The site on this target, a CHAD domain-containing protein from Bacillales, poses a problem of mixed chemistry. Its largely helical surface carries many positively charged lysines and arginines, interspersed with polar groups and with nonpolar leucine, methionine and phenylalanine side chains. A binder has to cover the greasy parts without stranding the charges away from water or a partner.

Target sequence: MENLTAEEKQQSVEAFKSIIRKSEKALSHMKTDAPQTRLLEKRMKAARIGAETLLARWEGRELDVCKTDLIEAKKELASLLLTLPSFLKRSKEGSGQRTYIMRRIEAIKVAVFYLDDLIEKIE

The starting design is an 85-residue minibinder: MSENFTEEQLEFIKSIIEYIRKLAESEDAKEAVDQILDFAQDFGNIDLAKYILKQALEGVSPKAKKELKKAYKEFMKENFGIEVD

Predicted structure:
């Protein structure tokens, strides 16, 4: 994980920012505090923690997130590693969507790896 | 298809459908398709994309319906090599 290029690091942070922006837009058109929007809110929170985890590791920013939230974020992000690969497999070679999915998978893998390390160190 | 979704997930999917309808009526058909695919990818279920599209089409103007169908067909062909009727 520590052998990522500057470009790969930037792509990973941007992948999470993309998830956050799209989730925010969708939530702004949905009923607040409804049970059905909770799934999207959980994913957005996980993506924010994912991005913050990368930035803390790579840019030395403070990460003010409790252990419970780190665990939940890792769980939500890890679930995407179970669902996204089937679409990557089905995507057309050289297509924009294939690149898009691949960048999300890679960003999430890195974030989950760092989240595991953080969770292990907090007792 | 819906047999594998929890009640919470089914209600969330209904919220997604309403959002897709709003995008299509705002002439954001390409964004609507991007969102359909993002949600389907998050669930790991390509048939969900078709379901969301079908449900969204039933609730929009004829103009929005035509534009949404066109955008979806183009997206699926370009990115997945799938021909959509």
């Amino acid at each position: 994980m520590e052998n990522l290029t500057a470009e790969e690091k930037q792509q990973s942070v941007e992948a999470f920012k993309s998830i956050i922006r799209k989730s925010e837009k969708a939530l702004s058109h949905m009923k607040t505090d409804a049970p059905q929007t909770r799934l999207l809110e959980k994913r957005m929170k996980a993506a924010r923690i994912g991005a913050e985890t990368l930035l803390a590791r790579w840019e030395g920013r403070e990460l003010d997130v409790c252990k419970t939230d780190l665990i939940e974020a890792k769980k939500e992000l890890a679930s995407l590693l179970l669902t996204l690969p089937s679409f990557l497999k089905r995507s057309k070679e050289g297509s924009g969507q294939r690149t898009y999915i691949m960048r999300r998978i890679e960003a999430i893998k890195v974030a989950v790896f760092y989240l595991d390390d953080l969770i292990e160190k907090i007792e | 298809m819906s047999e594998n979704f929890t009640e919470e997930q089914l209600e969330f999917i209904k919220s997604i459908i309403e959002y897709i309808r709003k995008l299509a009526e705002s002439e954001d058909a390409k964004e609507a398709v991007d969102q359909i695919l993002d949600f389907a990818q998050d669930f790991g279920n390509i048939d969900l994309a078709k379901y969301i599209l079908k449900q969204a089409l039933e609730g929009v103007s004829p103009k929005a319906k035509k534009e949404l169908k066109k955008a979806y067909k183009e997206f699926m062909k370009e990115n997945f090599g799938i021909e959509v009727d």

All structures and binding effects here are computed predictions, not experimental findings. Each round edits the parent sequence, the best design so far, and is judged against it.

## Round 1: positions 16 and 23

Give me a call on I16N with L23Q: keep, cut, or indifferent?

Result: Cut; predicted binding worsens sharply. No reliable bound arrangement emerges. In the parent sequence these helix 1 residues only graze the target, Ile16 at Met30 and Leu23 at Lys25. Such light contacts do not explain the loss; making both residues polar may instead weaken the binder's own core.

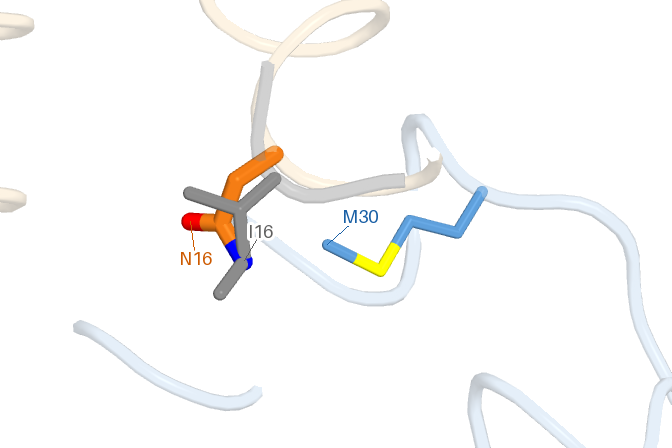
I16N near target Met30, with the variant laid onto the earlier pose, the old side chain gray, the new one orange and the target blue. Here and below, any dashes link polar atoms that lie close in one sampled model; the description keeps to bonds found in a majority of the models.

## Round 2: positions 8 and 79

Would you judge E8Q with N79T a gain or a loss for binding?

Result: Seemingly a large loss, with no dependable pose predicted. The binder's Glu8, in helix 1, ordinarily forms a salt bridge with target Arg38, which neutral glutamine cannot do. Its Asn79, in helix 4, hydrogen-bonds to the backbone of target Lys92 and Gln97, a fit that branched threonine might distort. Either edit could be responsible.

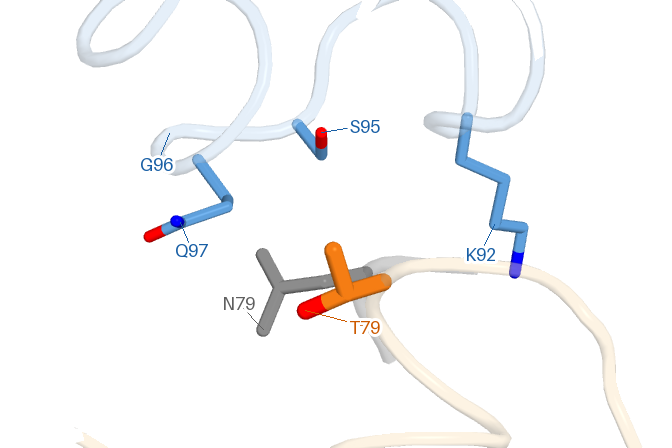
N79T beside target Lys92, Ser95, Gly96 and Gln97.

## Round 3: positions 12 and 80

Pick the word for binding after F12I with F80Q: stronger or weaker?

Result: Much weaker in the model, which cannot place the binder with confidence. In the parent sequence, Phe12 of helix 1 covers target Gln36, Leu39 and Leu40, while Phe80 of helix 4 lies against target Phe87, Arg90, Ser91 and Gln97. Removing both rings probably leaves these patches poorly covered, though their separate costs are unknown.

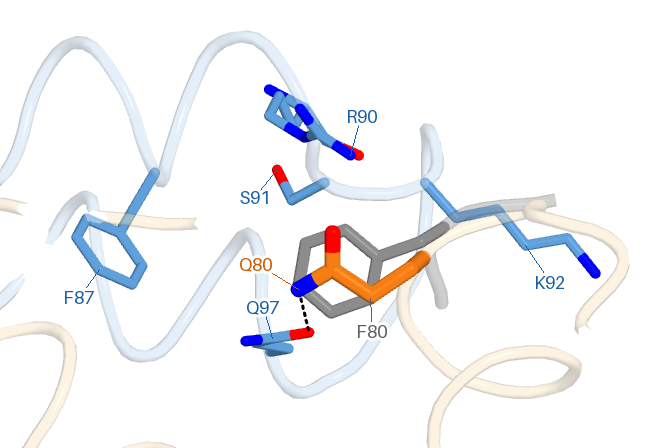
F80Q among target Phe87, Arg90, Ser91, Lys92 and Gln97.

## Round 4: position 78

Any binding penalty from E78G?

Result: None is predicted, and no bonus either. The binder's Glu78, in helix 4, only brushes target Lys92 and Ser95, and glycine does likewise. Despite the nearby lysine, the acidic side chain appears to contribute little.

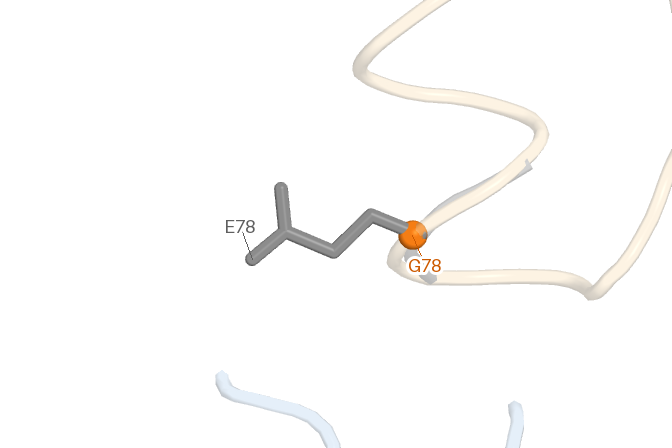
E78G, with no target residue close enough to be drawn.

## Round 5: position 78

What is your call on E78T: keep, cut, or indifferent?

Result: Indifferent; predicted binding is flat. Threonine stays on the fringe of target Lys92 and Ser95. With acidic, minimal and branched residues all faring alike, this binder position seems to lie outside the working interface.

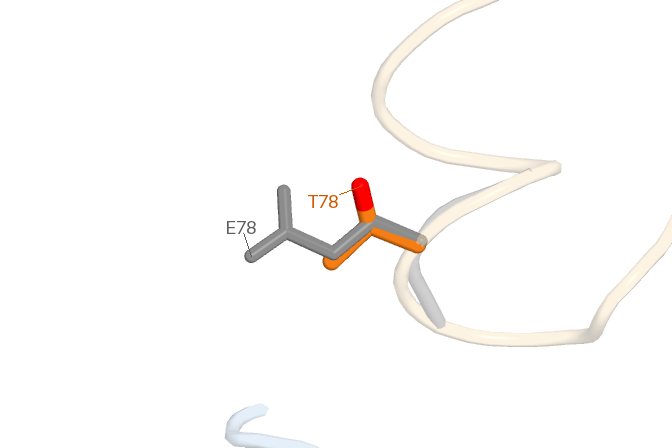
E78T, with no target residue near enough to show.

## Round 6: position 80

Is the F80Y variant a gain or a loss for binding, in your view?

Result: A predicted gain, and Tyr80 enters the parent sequence. The binder's ring still rests on target Phe87, Arg90 and Ser91, but no longer on Gln97. Tyrosine keeps the aromatic face and adds a hydroxyl, which may suit these partly polar surroundings. No new hydrogen bond appears, however, so the contacts leave the gain unexplained.

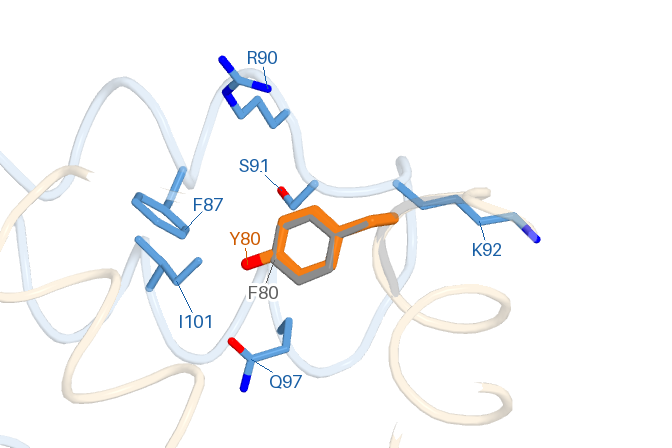
F80Y with target Phe87, Arg90, Ser91, Lys92, Gln97 and Ile101.

## Round 7: positions 11 and 79

Which word fits binding after E11A with N79H: stronger or weaker?

Result: Neither; the prediction is about equal, and the parent sequence stands. In helix 1, the binder's Ala11 touches target Gln36 as glutamate does. Its His79 retains the hydrogen bonds to the target backbone at Lys92 and Gln97, adds one through its own backbone to Ser95, and reaches Gly96. Extra contacts need not bring a net benefit.

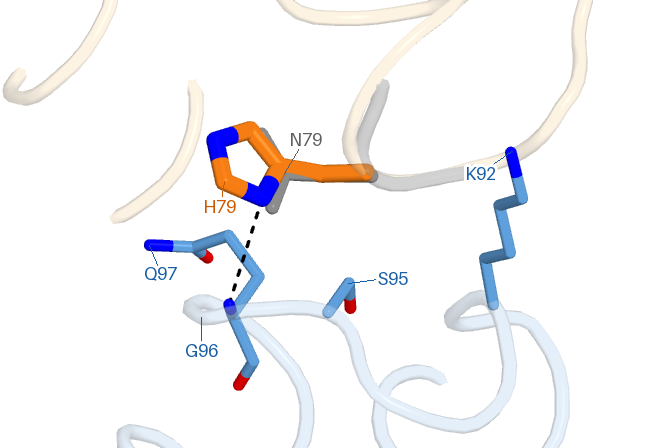
N79H beside target Lys92, Ser95, Gly96 and Gln97.

## Round 8: positions 41 and 43

Is there a binding penalty from Q41V with F43N?

Result: Yes, a heavy predicted penalty. The binder's Gln41, in helix 2, hydrogen-bonds to target Gln97 and, through its backbone, to Thr83. Valine keeps the packing against target Phe87 and Ile101 but loses both bonds. Neighbouring binder position 43 hardly meets the target in either form. The salt bridge from binder Asp38 to target Arg104 also disappears, suggesting a wider disturbance.

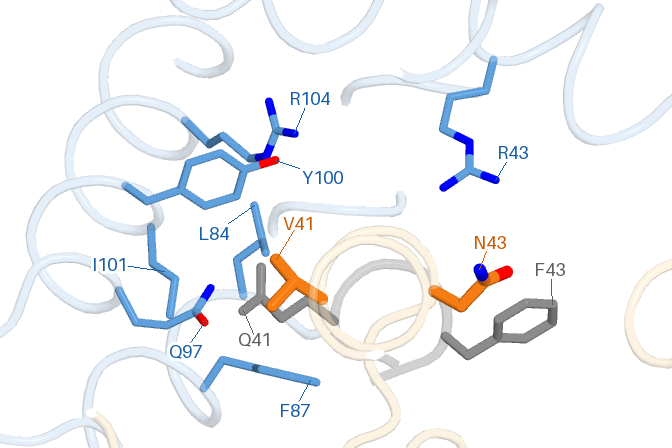
Q41V and F43N near target Arg43, Leu84, Phe87, Gln97, Tyr100, Ile101 and Arg104.

## Round 9: positions 15 and 80

Give me a call on S15A with Y80F: keep, cut, or indifferent?

Result: Indifferent; modelled binding is flat, so Ser15 and Tyr80 stay. In helix 1, the binder's Ala15 adds target Gln36 to serine's contact with Met30, while its Phe80 regains target Gln97. Since this undoes the edit from round 6, alanine may be offsetting a loss, or tyrosine's advantage may be modest.

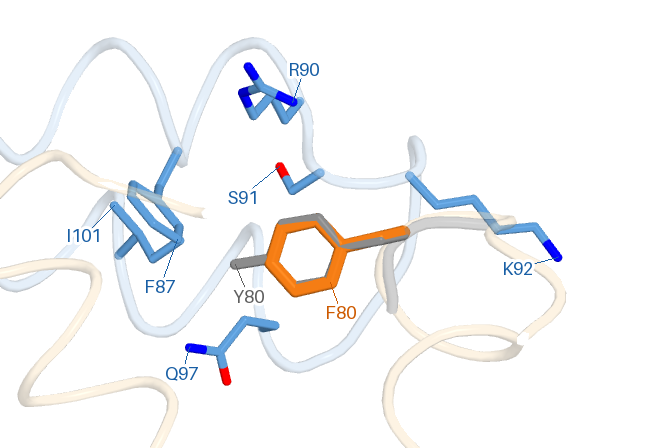
Y80F with target Phe87, Arg90, Ser91, Lys92, Gln97 and Ile101.

## Round 10: position 19

Would you tell me whether Y19K is a gain or a loss for binding?

Result: Seemingly a severe loss; the model settles on no trustworthy pose. The binder's Tyr19, in helix 1, lies across target Lys25, Ala26 and His29. Lysine gives up that flat surface and brings a positive charge toward target Lys25, both plausible liabilities.

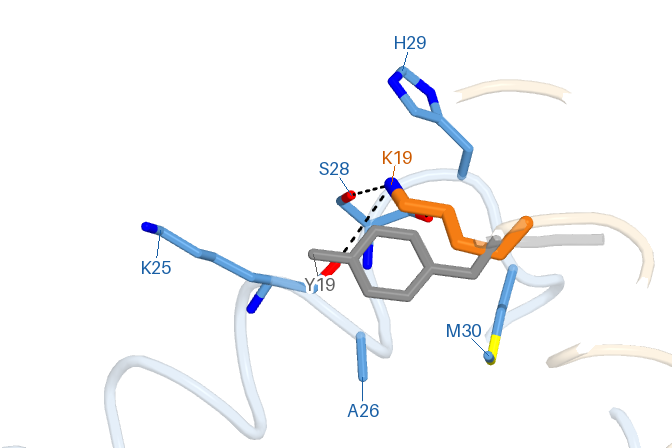
Y19K near target Lys25, Ala26, Ser28, His29 and Met30.

## Round 11: position 19

Pick the word for the Y19D variant's binding: stronger or weaker?

Result: Far weaker, as predicted. Short Asp19 scarcely reaches target His29 and Met30. Other helix 1 contacts slip too: binder Glu8, Phe12 and Ser15 lose target Leu39, Leu40 and Met30, respectively. With both charges faring badly, the missing ring is a likelier cause than repulsion alone.

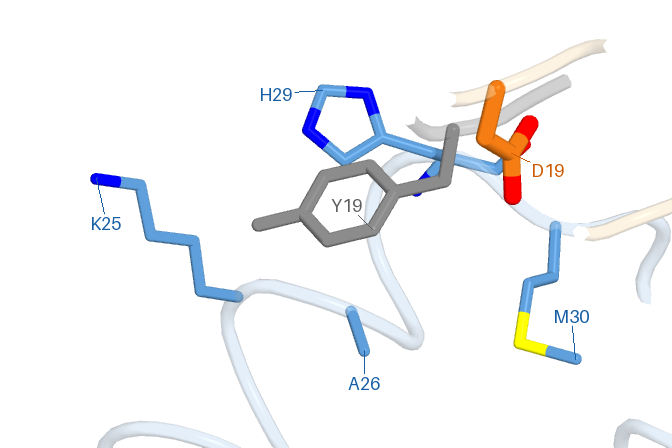
Y19D near target Lys25, Ala26, His29 and Met30.

## Round 12: position 75

Any binding penalty from F75L?

Result: Yes, a large one is predicted. The binder's Phe75, in helix 4, leans on target Gln97, whereas leucine makes no lasting contact. Binder Gln41 also loses its hydrogen bond to that glutamine, and binder Asn79 its packing against target Ser95. The ring probably braces this cluster in a way that a smaller nonpolar side chain cannot.

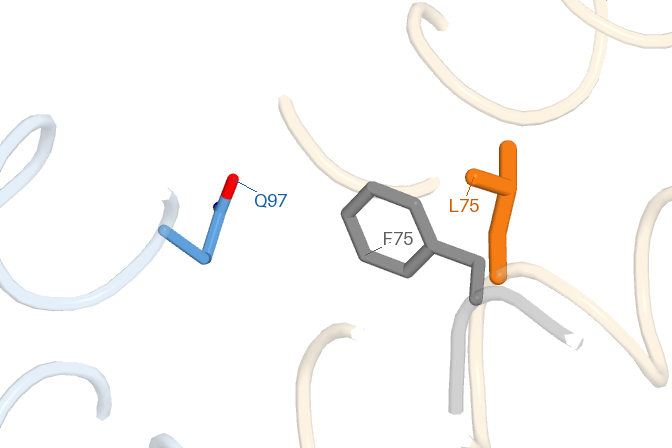
F75L beside target Gln97.

## Round 13: positions 8 and 80

Your call on E8Q with Y80L: keep, cut, or indifferent?

Result: Cut; computed binding worsens greatly. The binder's Gln8 keeps target Leu39 and gains a hydrogen bond to the backbone of Pro35. Its Leu80, however, leaves target Phe87 and Ser91 and only skims Arg90 and Lys92, and the bond from binder Gln41 to target Gln97 goes. Losing the ring is a plausible cause, but E8Q also features in round 2 and cannot be cleared.

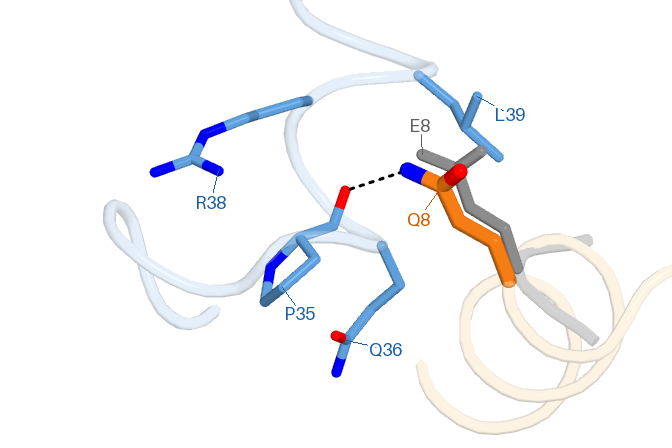
E8Q near target Pro35, Gln36, Arg38 and Leu39.

## Round 14: positions 16 and 40

Do you see I16V with A40M as a gain or a loss for binding?

Result: A large loss, by the prediction. The binder's Val16 still grazes target Met30, and its Met40, in helix 2, touches target Phe87 as alanine does. These contacts do not explain the drop. Methionine may crowd a tight space, or valine may underfill the binder's core.

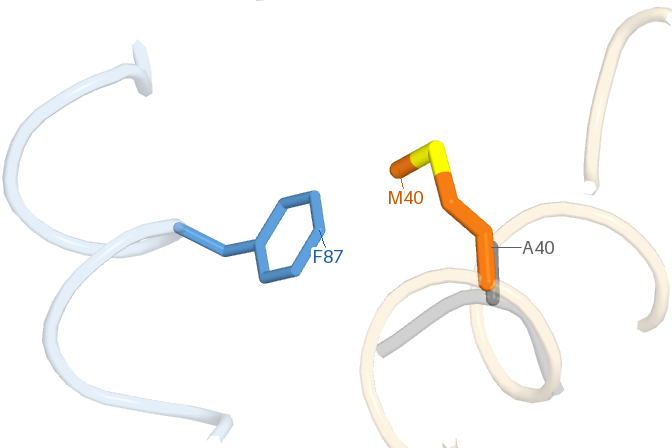
A40M beside target Phe87.

## Round 15: position 19

Choose the word for binding after Y19Q: stronger or weaker?

Result: Much weaker in the model. Gln19 holds target His29 but loses Lys25 and Ala26, and the binder's Lys22 loses its hydrogen bond to the His29 backbone. New salt bridges, from binder Glu31 and Asp34 to target Lys25 and Lys22, do not compensate. A neutral replacement also suffers, which again points to the ring.

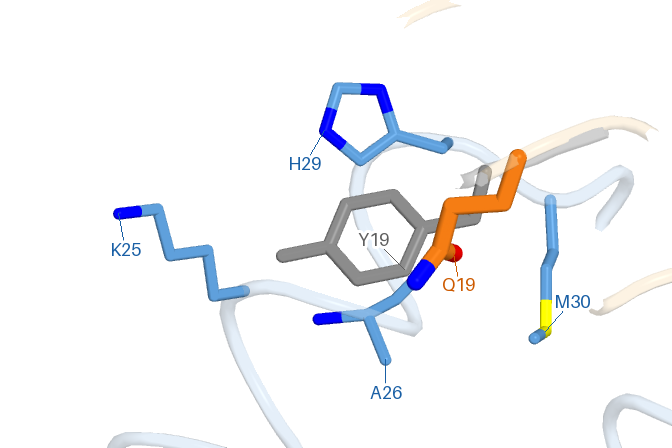
Y19Q near target Lys25, Ala26, His29 and Met30.

## Round 16: position 41

Any binding penalty from Q41V alone?

Result: Yes, a steep predicted penalty. The binder's Val41 keeps its backbone bond to target Thr83 and its contact with Phe87, but trades Ile101 for Leu84 and cannot bond to Gln97. Next door, binder Asp42 loses target Leu80 and Thr83. Glutamine's reach and amide tip both seem useful, and this edit could account for round 8 without F43N.

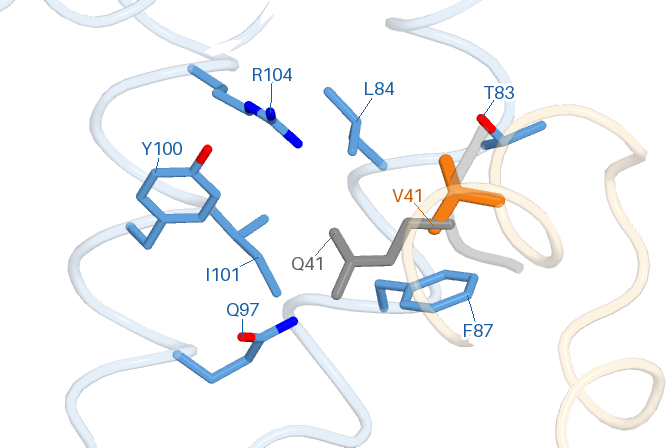
Q41V among target Thr83, Leu84, Phe87, Gln97, Tyr100, Ile101 and Arg104.

## Round 17: positions 15 and 35

Give me a call on S15L with Q35Y: keep, cut, or indifferent?

Result: Keep; predicted binding improves, and both edits join the parent sequence. The binder's Leu15 spans target Met30 and Gln36, offering more nonpolar surface than serine. In helix 2, where Gln35 hardly reaches target Lys22, Tyr35 lies against it and hydrogen-bonds to its backbone. Binder Glu31 gains a salt bridge to target Lys25, while binder Phe12 and Tyr19 give up target Gln36 and Lys25. Neither edit can be credited alone.

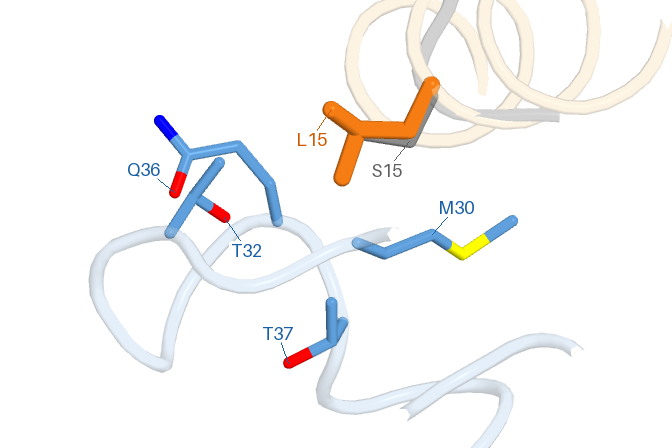
S15L near target Met30, Thr32, Gln36 and Thr37.

## Round 18: position 19

Is Y19F a gain or a loss for binding, in your view?

Result: Seemingly neither; the prediction is a wash, and Tyr19 stays. The binder's Phe19 keeps target Ala26 and His29, though it drops the Met30 contact that tyrosine now makes. Set beside lysine, aspartate and glutamine, this suggests that the ring matters and the hydroxyl is dispensable.

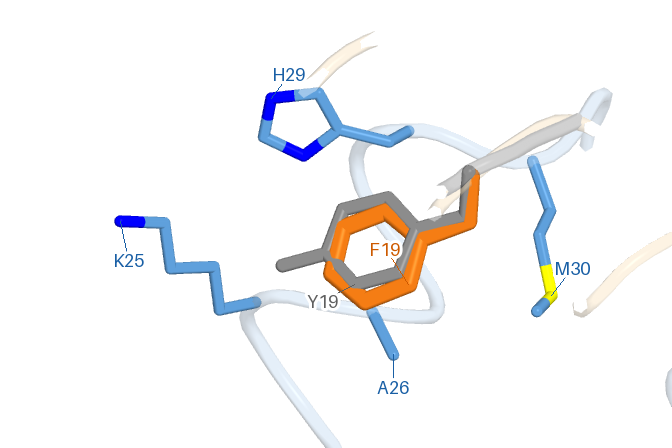
Y19F near target Lys25, Ala26, His29 and Met30.

## What the predictions favor

The best design comes from round 17 and carries S15L, Q35Y and F80Y. It is predicted to bind better than the starting design, with a confidently modelled interface.

Final sequence: MSENFTEEQLEFIKLIIEYIRKLAESEDAKEAVDYILDFAQDFGNIDLAKYILKQALEGVSPKAKKELKKAYKEFMKENYGIEVD

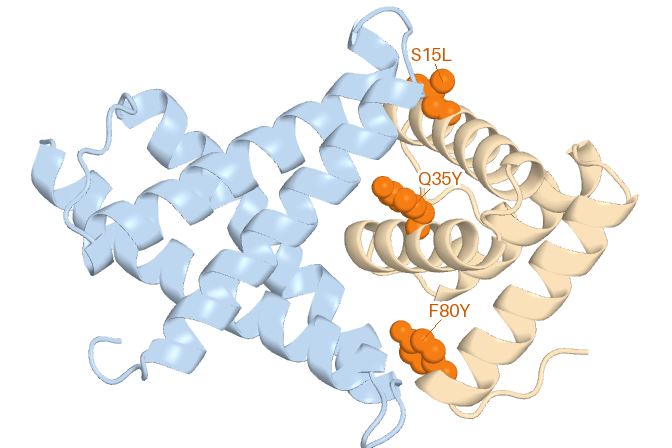
The final complex, with the target pale blue, the binder pale orange and the side chains that differ from the start as orange spheres.

The predictions favor aromatic rings at binder position 19, over target Ala26 and His29, and at position 75, against target Gln97. A ring also seems preferred at position 80, beside target Arg90 and Ser91, where tyrosine does best in a direct comparison. Binder position 41 favors glutamine, which can both pack against target Phe87 and bond to Gln97. Leu15 and Tyr35 help as a pair, covering target Met30 and Lys22.

Around these, the modelled binder sets Phe12 against target Leu39 and Leu40, and Asn79 along the target backbone near Lys92. Its acids answer the target's positive charges: Glu8 meets Arg38, Glu31 meets Lys25, Asp38 meets Lys22 and Arg104, and Asp42 meets Arg43. None of these is tested singly. Binder position 78 is tolerant, and Ala11 with His79 is acceptable.

The predictions argue against lysine, aspartate or glutamine at binder position 19, leucine at 75 and valine at 41. Paired edits also counsel caution over changing binder Glu8, Phe12, Ile16, Leu23 or Ala40, or placing threonine at 79. Added polar contacts do not appear to make up for a lost ring.